A minibinder against a Streptomyces response regulator

The starting design was a 67-residue helical minibinder, seated against the helices of a two-component system response regulator from Streptomyces.

Target: MAPIRRSAASRWSRRESSTRPEPDAACPLTERELDVARLVAVGRTNQEICDRLVVSLSTVKTHLAKIQQKIDARNRVEIAAWAWERGMVRER

Starting binder: SPEEDARDIREIARLASAGDFAGFERKSREALRKSPGSAMLRGFIEFLQENLARNPRRFLGPVAAQQ

Computed backbone of the complex, before any changes:
């Protein structure tokens, strides 16, 4: 892609440099959705995800639904595959 | 190559997701033969084998319906 130095006017008032966690467009998921996807990819249950991330079961289920929509995944296998093929999984 | 490994992971997942376990096992062996040093590919295959053996309903059923 062309050089990104459009303007160096401000470090943190720039939406493009600090508000987007994916400057290389590698990930359509939010940071929380990524946390959930990684835990799915290491075999965690929904309750274990709730415990690890300190969120409700309703919140985990909402994240899973969004993940499925964003990456076109049918089940946990496909969510896990998505995370593994992108090198986002650490053995834990 | 990492791109080939990623493609193989996707195909292995598709076979497992479809319930084609014989195809999943065959593709896994083929992929590992092509990329014997890929820790990513081996890790995914081992993860999938273990989790499908332990809890196939969780991994093949709707994710939002699981507890």
């Amino acid at each position: 892609m062309a050089p990104i130095r459009r303007s160096a006017a401000s470090r943190w008032s720039r939406r493009e440099s600090s508000t987007r966690p994916e400057p290389d467009a590698a990930c359509p998921l939010t940071e929380r959705e990524l946390d959930v996807a990684r835990l799915v990819a290491v075999g965690r249950t929904n309750q274990e995800i709730c415990d690890r991330l300190v969120v409700s079961l309703s919140t985990v289920k909402t994240h899973l639904a969004k993940i499925q929509q964003k990456i076109d995944a049918r089940n946990r296998v496909e969510i896990a595959a998505w995370a593994w093929e992108r090198g986002m999984v650490r053995e834990r | 190559s990492p791109e080939e490994d990623a493609r193989d992971i996707r195909e292995i997942a598709r076979l497992a997701s479809a319930g084609d376990f014989a195809g999943f096992e065959r593709k896994s062996r083929e992929a590992l033969r092509k990329s014997p040093g890929s820790a990513m590919l081996r890790g995914f295959i081992e993860f999938l084998q273990e989790n499908l053996a332990r809890n196939p309903r969780r991994f093949l059923g709707p994710v939002a319906a699981q507890q």

From the binder's first helix, I9 rested on target A81, W84 and E85, R10 formed a salt bridge with target E85, and S17 hydrogen-bonded to target N75 and E78. The third helix laid M40, F44, F47 and L48 across a largely nonpolar patch including target A41, V42, V77, A80 and W84. Binder R58, F59 and V63 gathered around target R76.

All structures and binding changes here were computed by a model, and none was measured. Mutations always name binder residues, and each candidate was built on and compared with the best design so far, the reference.

1. When A13→V, G43→A, F47→N and A64→G were introduced, the predicted verdict for binding was severe impairment. The model could not place the binder reliably. F47 had covered target A41, V42, A80 and W84, a greasy surface that a small polar asparagine probably suited poorly, though the mutations were not separated.

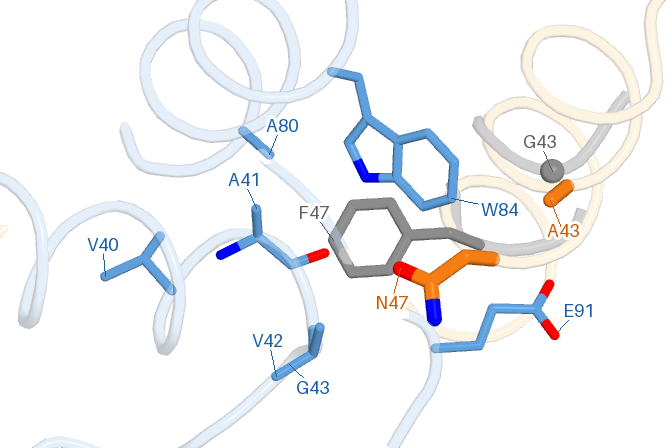
F47→N and G43→A overlaid on the reference pose near target A41, V42, A80 and W84, with old side chains gray, new ones orange and target residues blue. The close-ups each come from a single predicted structure, whose polar contacts are dashed; the text counts only contacts that most of the models share.

2. N51→Q, F59→L and V63→P on the target: a predicted improvement. L59 still lay against target R76 and V77, its backbone hydrogen bond moving from V77 to R76. P63 kept valine's contacts and added a backbone bond to target N46, as did binder Q67, while Q51 stayed peripheral. Proline may have stiffened the loop helpfully. All three were carried forward in the new reference.

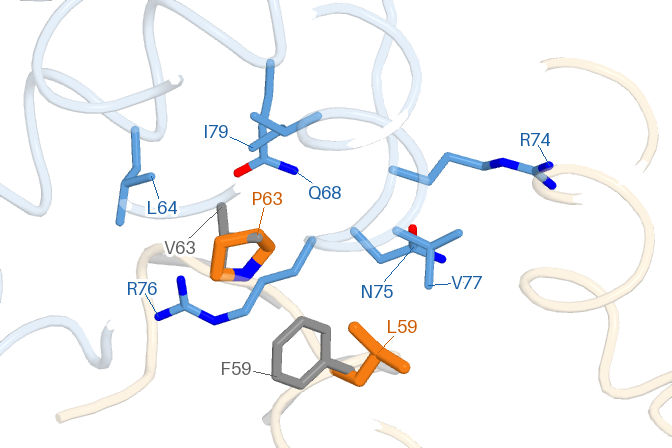
V63→P and F59→L beside target L64, Q68, N75, R76 and V77.

3. With the binder carrying L48→Y, L59→R and A64→L, its predicted affinity fell sharply, and no dependable pose emerged. Both original leucines had touched target V77. Tyrosine may have crowded that spot, and arginine would have brought positive charge beside target R76.

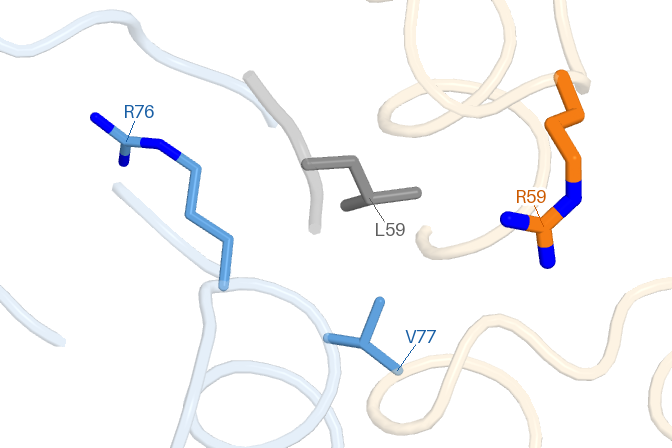
L59→R overlaid on the reference pose near target R76 and V77.

4. Once R10→F, F47→Y, P63→Y and A64→I went in, the modelled verdict was major impairment. F10 could not keep the salt bridge to target E85, and Y63 lost proline's whole foothold. Y47 retained its packing and hydrogen-bonded to the backbone of target V40, so the damage probably lay elsewhere.

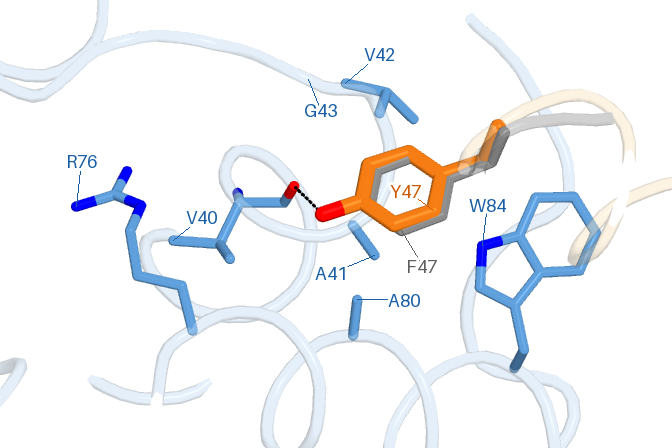
F47→Y among target V40, A41, V42, G43, A80 and W84.

5. R10→Y, A13→W, L59→D and A64→V on the target: a large expected loss. The binding mode became uncertain. Tyrosine removed the charge facing target E85, aspartate replaced a leucine that had met target V77, and tryptophan was perhaps too large for alanine's place near target V77 and A81.

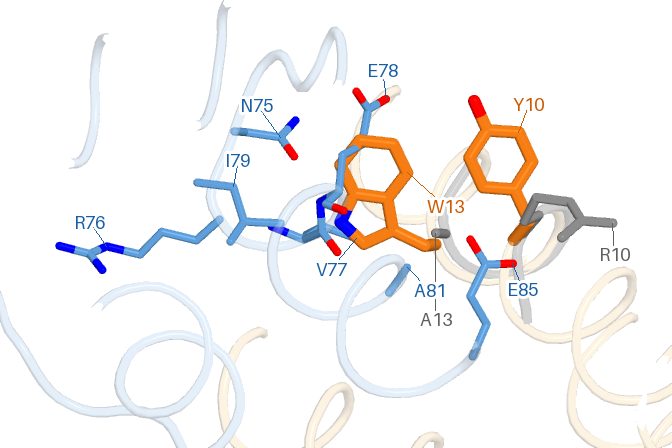
A13→W and R10→Y overlaid on the reference pose near target V77, A81 and E85.

6. When the binder bore S17→R, F44→N, L60→F and A65→F, its computed affinity dropped steeply, leaving no trustworthy pose. S17 had hydrogen-bonded to target N75 and E78, and F44 had covered target A80, A81 and W84. Losing either the compact polar group or the ring could have been responsible.

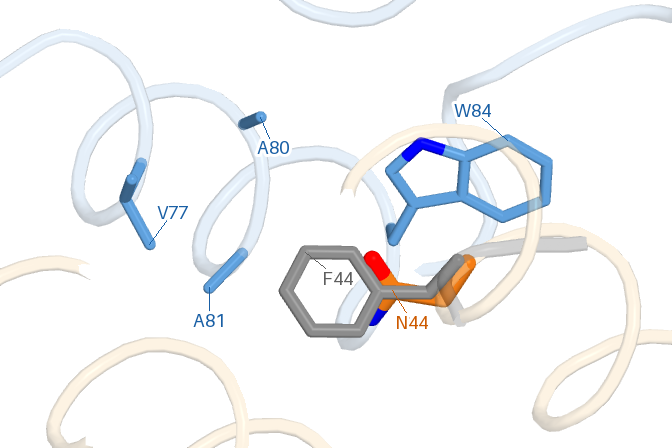
F44→N overlaid on the reference pose near target A80, A81 and W84.

7. With F44→W, A64→G and Q66→N introduced, the predicted verdict was essentially no change. Tryptophan covered the same target residues as phenylalanine, suggesting room for a larger ring. N66 gave up hydrogen bonds to target N46 and R76, perhaps offset by gains such as binder P63 reaching target I79. The reference stayed.

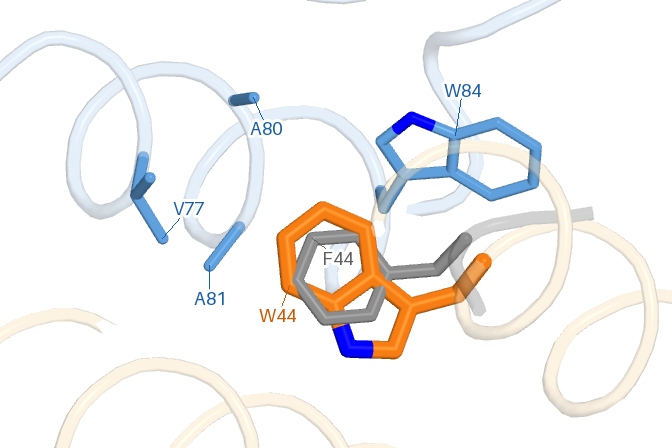
F44→W against target A80, A81 and W84.

8. M40→R, Q51→N, R58→E and L59→F on the target: a predicted impairment. Glutamate removed a like-charge pairing with target R76, but scarcely reached the T45 and R76 surface that R58 had covered. R40 still met target W84 and F59 kept leucine's contacts, so arginine's packing at 58 may have outweighed its repulsion.

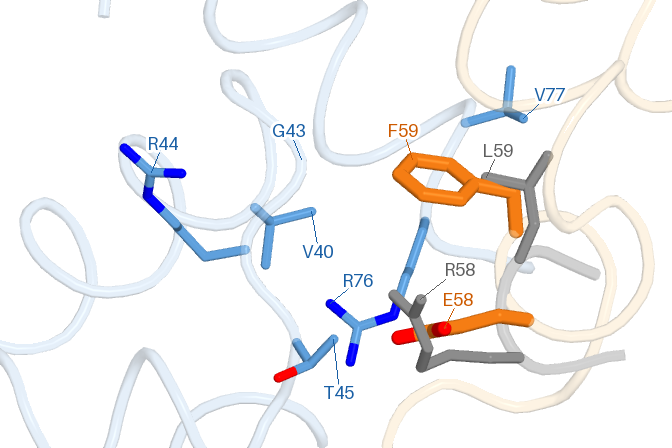
L59→F and R58→E beside target T45, R76 and V77.

9. Carrying L48→R, Q51→K, L60→Y and Q67→T, the binder lost much of its expected affinity and had no credible placement. L48→R put a charge where leucine had met nonpolar target V77, a plausible cause. Q51 and L60 had only grazed the target, and Q67 had bonded through its backbone.

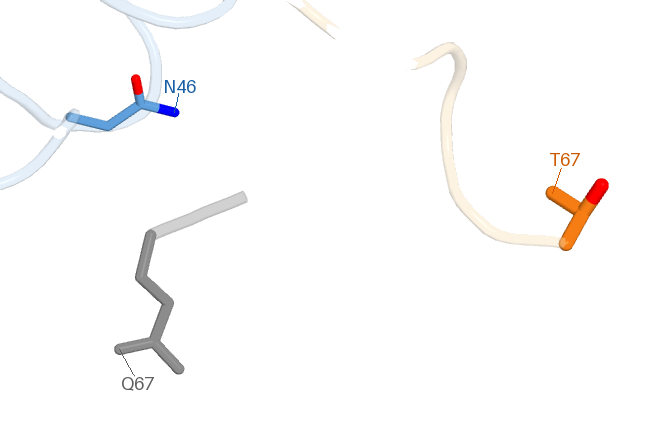
Q67→T overlaid on the reference pose near target N46.

10. After F44→M, P63→D, A65→E and Q67→N were introduced, the computed verdict was heavy impairment, again without a reliable pose. Methionine removed the ring beside target W84. Aspartate replaced the rigid proline nestled among target L64, Q68, N75 and R76, possibly loosening the loop.

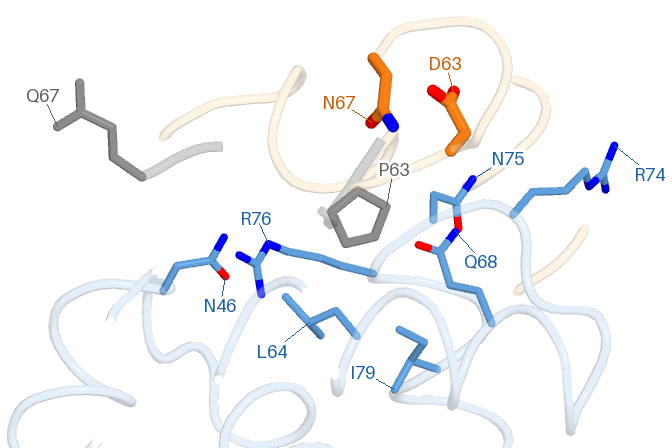
P63→D and Q67→N overlaid on the reference pose near target N46, L64, Q68 and R76.

11. M40→N, F47→Y, P62→D and A64→S on the target: a modelled improvement. D62 hydrogen-bonded to target Q68, where proline had made no lasting contact, and S64 settled against target L64 and A65. Y47 kept phenylalanine's contacts, while N40 largely withdrew from target W84 and E85. The loop's gains were the likeliest explanation. All four were carried forward in the new reference.

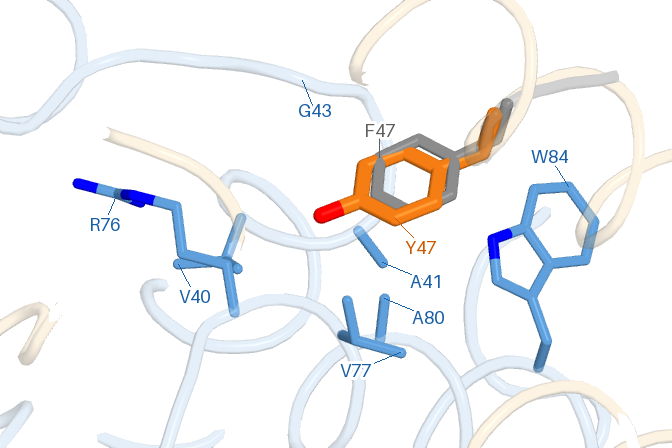
F47→Y near target A41, G43 and A80.

12. With A13→Y, N40→L and Q66→A aboard, the binder's predicted affinity plunged, and its position became uncertain. Alanine could not supply Q66's side-chain hydrogen bond to target R76. Like valine and tryptophan before it, tyrosine may have overfilled position 13.

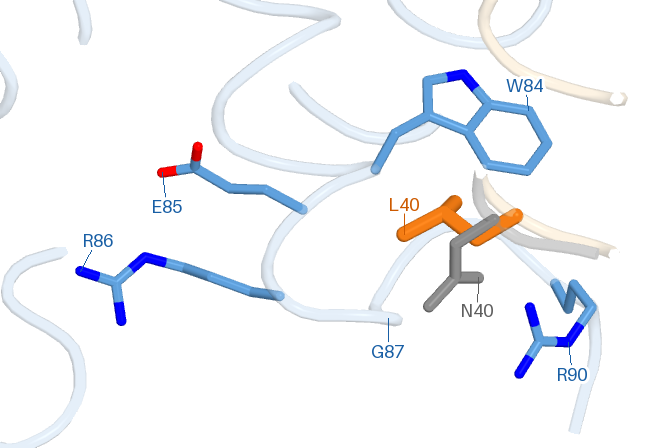
N40→L overlaid on the reference pose near target W84, E85 and G87.

13. When A6→G, N40→F, R58→N and S64→G went in, the expected verdict was severe impairment. F40 gained packing on target W84 and G87, but N58 and G64 surrendered theirs, and binder D62 lost its bond to target Q68. Extra contact at the rim apparently did not compensate.

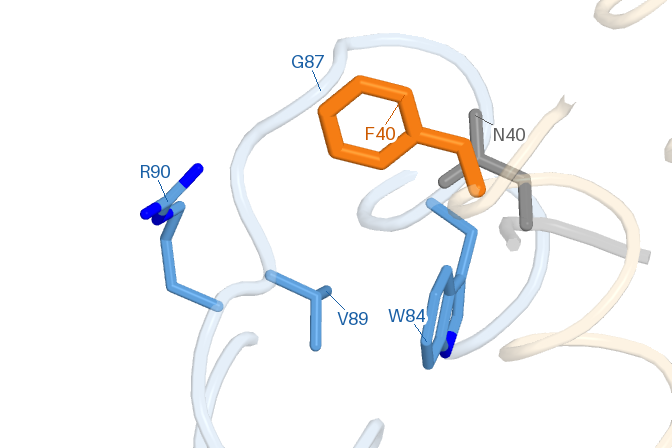
N40→F against target W84 and G87.

14. R10→K, Y47→N, L59→F and Q66→E on the target: a large predicted loss. K10 kept the charge but lost the salt bridge to target E85. Of tyrosine's partners, N47 held only target V42, and F59 lost the backbone bond to target R76. A new salt bridge from E66 to target K61 did not rescue the candidate.

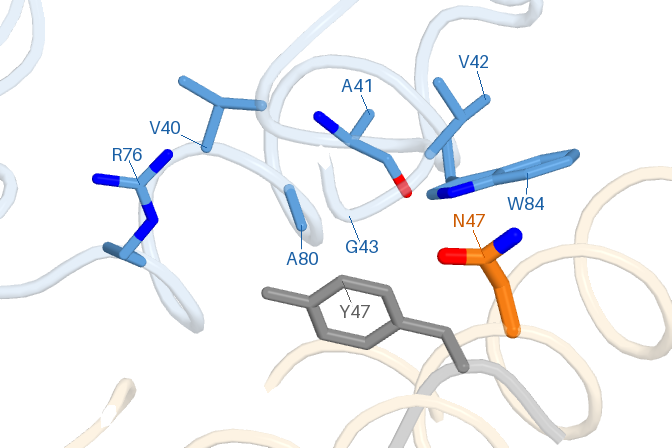
Y47→N near target A41, V42, G43 and A80.

15. When the binder carried I9→F, R58→K and L59→F, its modelled affinity fell a long way. F9 no longer reached target A81, and neighboring R10 lost its salt bridge, perhaps displaced by the ring. K58 made no stable contact and F59 let go of target R76, so positive charge alone seemed insufficient at 58.

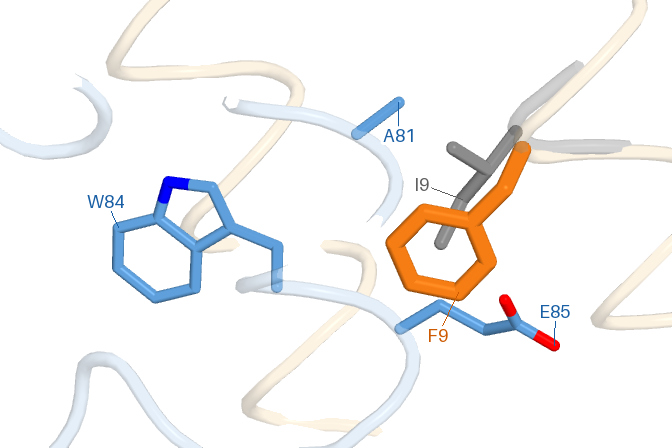
I9→F near target A81, W84 and E85, with the old binder overlaid on the new pose.

16. With I9→V, R58→G, S64→T and Q66→K introduced, the predicted verdict was impairment. The shorter V9 missed target W84, G58 gave up arginine's packing, and K66 lost glutamine's hydrogen bonds. T64 added contact with target K61, apparently too little to cover those losses.

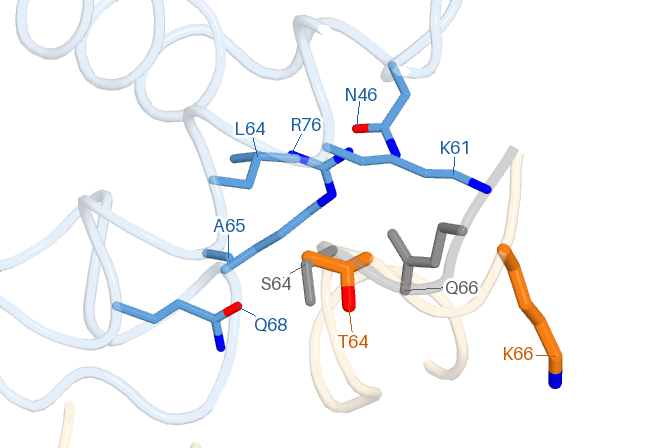
S64→T and Q66→K near target N46, K61, L64, A65 and R76.

17. F44→Y, Q51→Y, R58→K and S64→N on the target: an expected impairment. The binder shifted. Y44 hydrogen-bonded to the backbone of target V77, Y51 leaned on that residue, and N64 bonded to target N46. However, K58 disengaged and binder L59 and D62 lost their hydrogen bonds, probably a poor exchange.

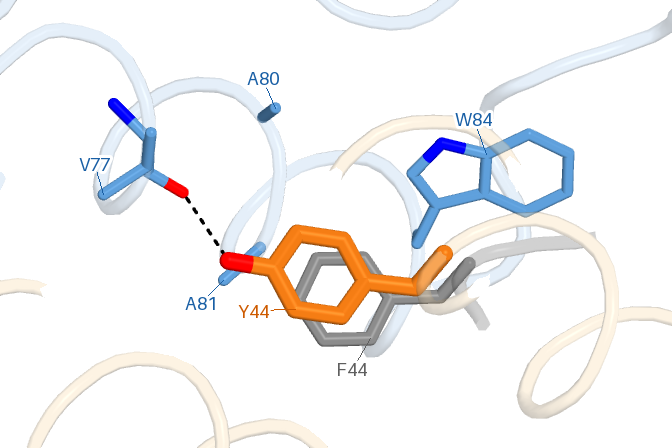
F44→Y beside target V77, A80, A81 and W84.

The best design overall was candidate 11, which had a confidently modelled interface and far better predicted binding than the start. It combined N51→Q, F59→L and V63→P with M40→N, F47→Y, P62→D and A64→S.

Final binder: SPEEDARDIREIARLASAGDFAGFERKSREALRKSPGSANLRGFIEYLQEQLARNPRRLLGDPSAQQ

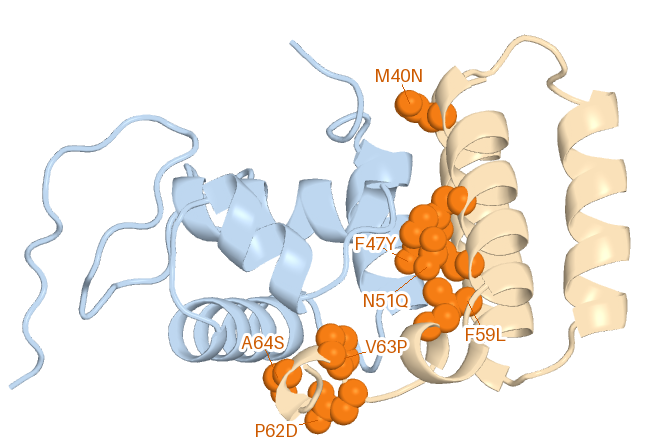
The final complex, with the target pale blue, the binder pale orange and side chains that differ from the start shown as orange spheres.

Because mutations always came in groups, what this target wants at each position remains an inference. The predictions favored aromatic rings at binder 44 and 47, over the patch running from target A41 to W84, with isoleucine at 9 and leucines at 48 and 59 completing the nonpolar face. Around it, they favored R10 facing target E85, a small polar S17 by target N75 and E78, and R58 lying along target T45 and R76. In the loop, they favored D62 bonding to target Q68, a rigid P63, a small S64 and the hydrogen bonds of Q66.

They disfavored candidates that enlarged A13, put asparagine at 44 or 47, charged positions 48 or 59, or replaced P63. The same held for replacing R10 or R58, even with lysine.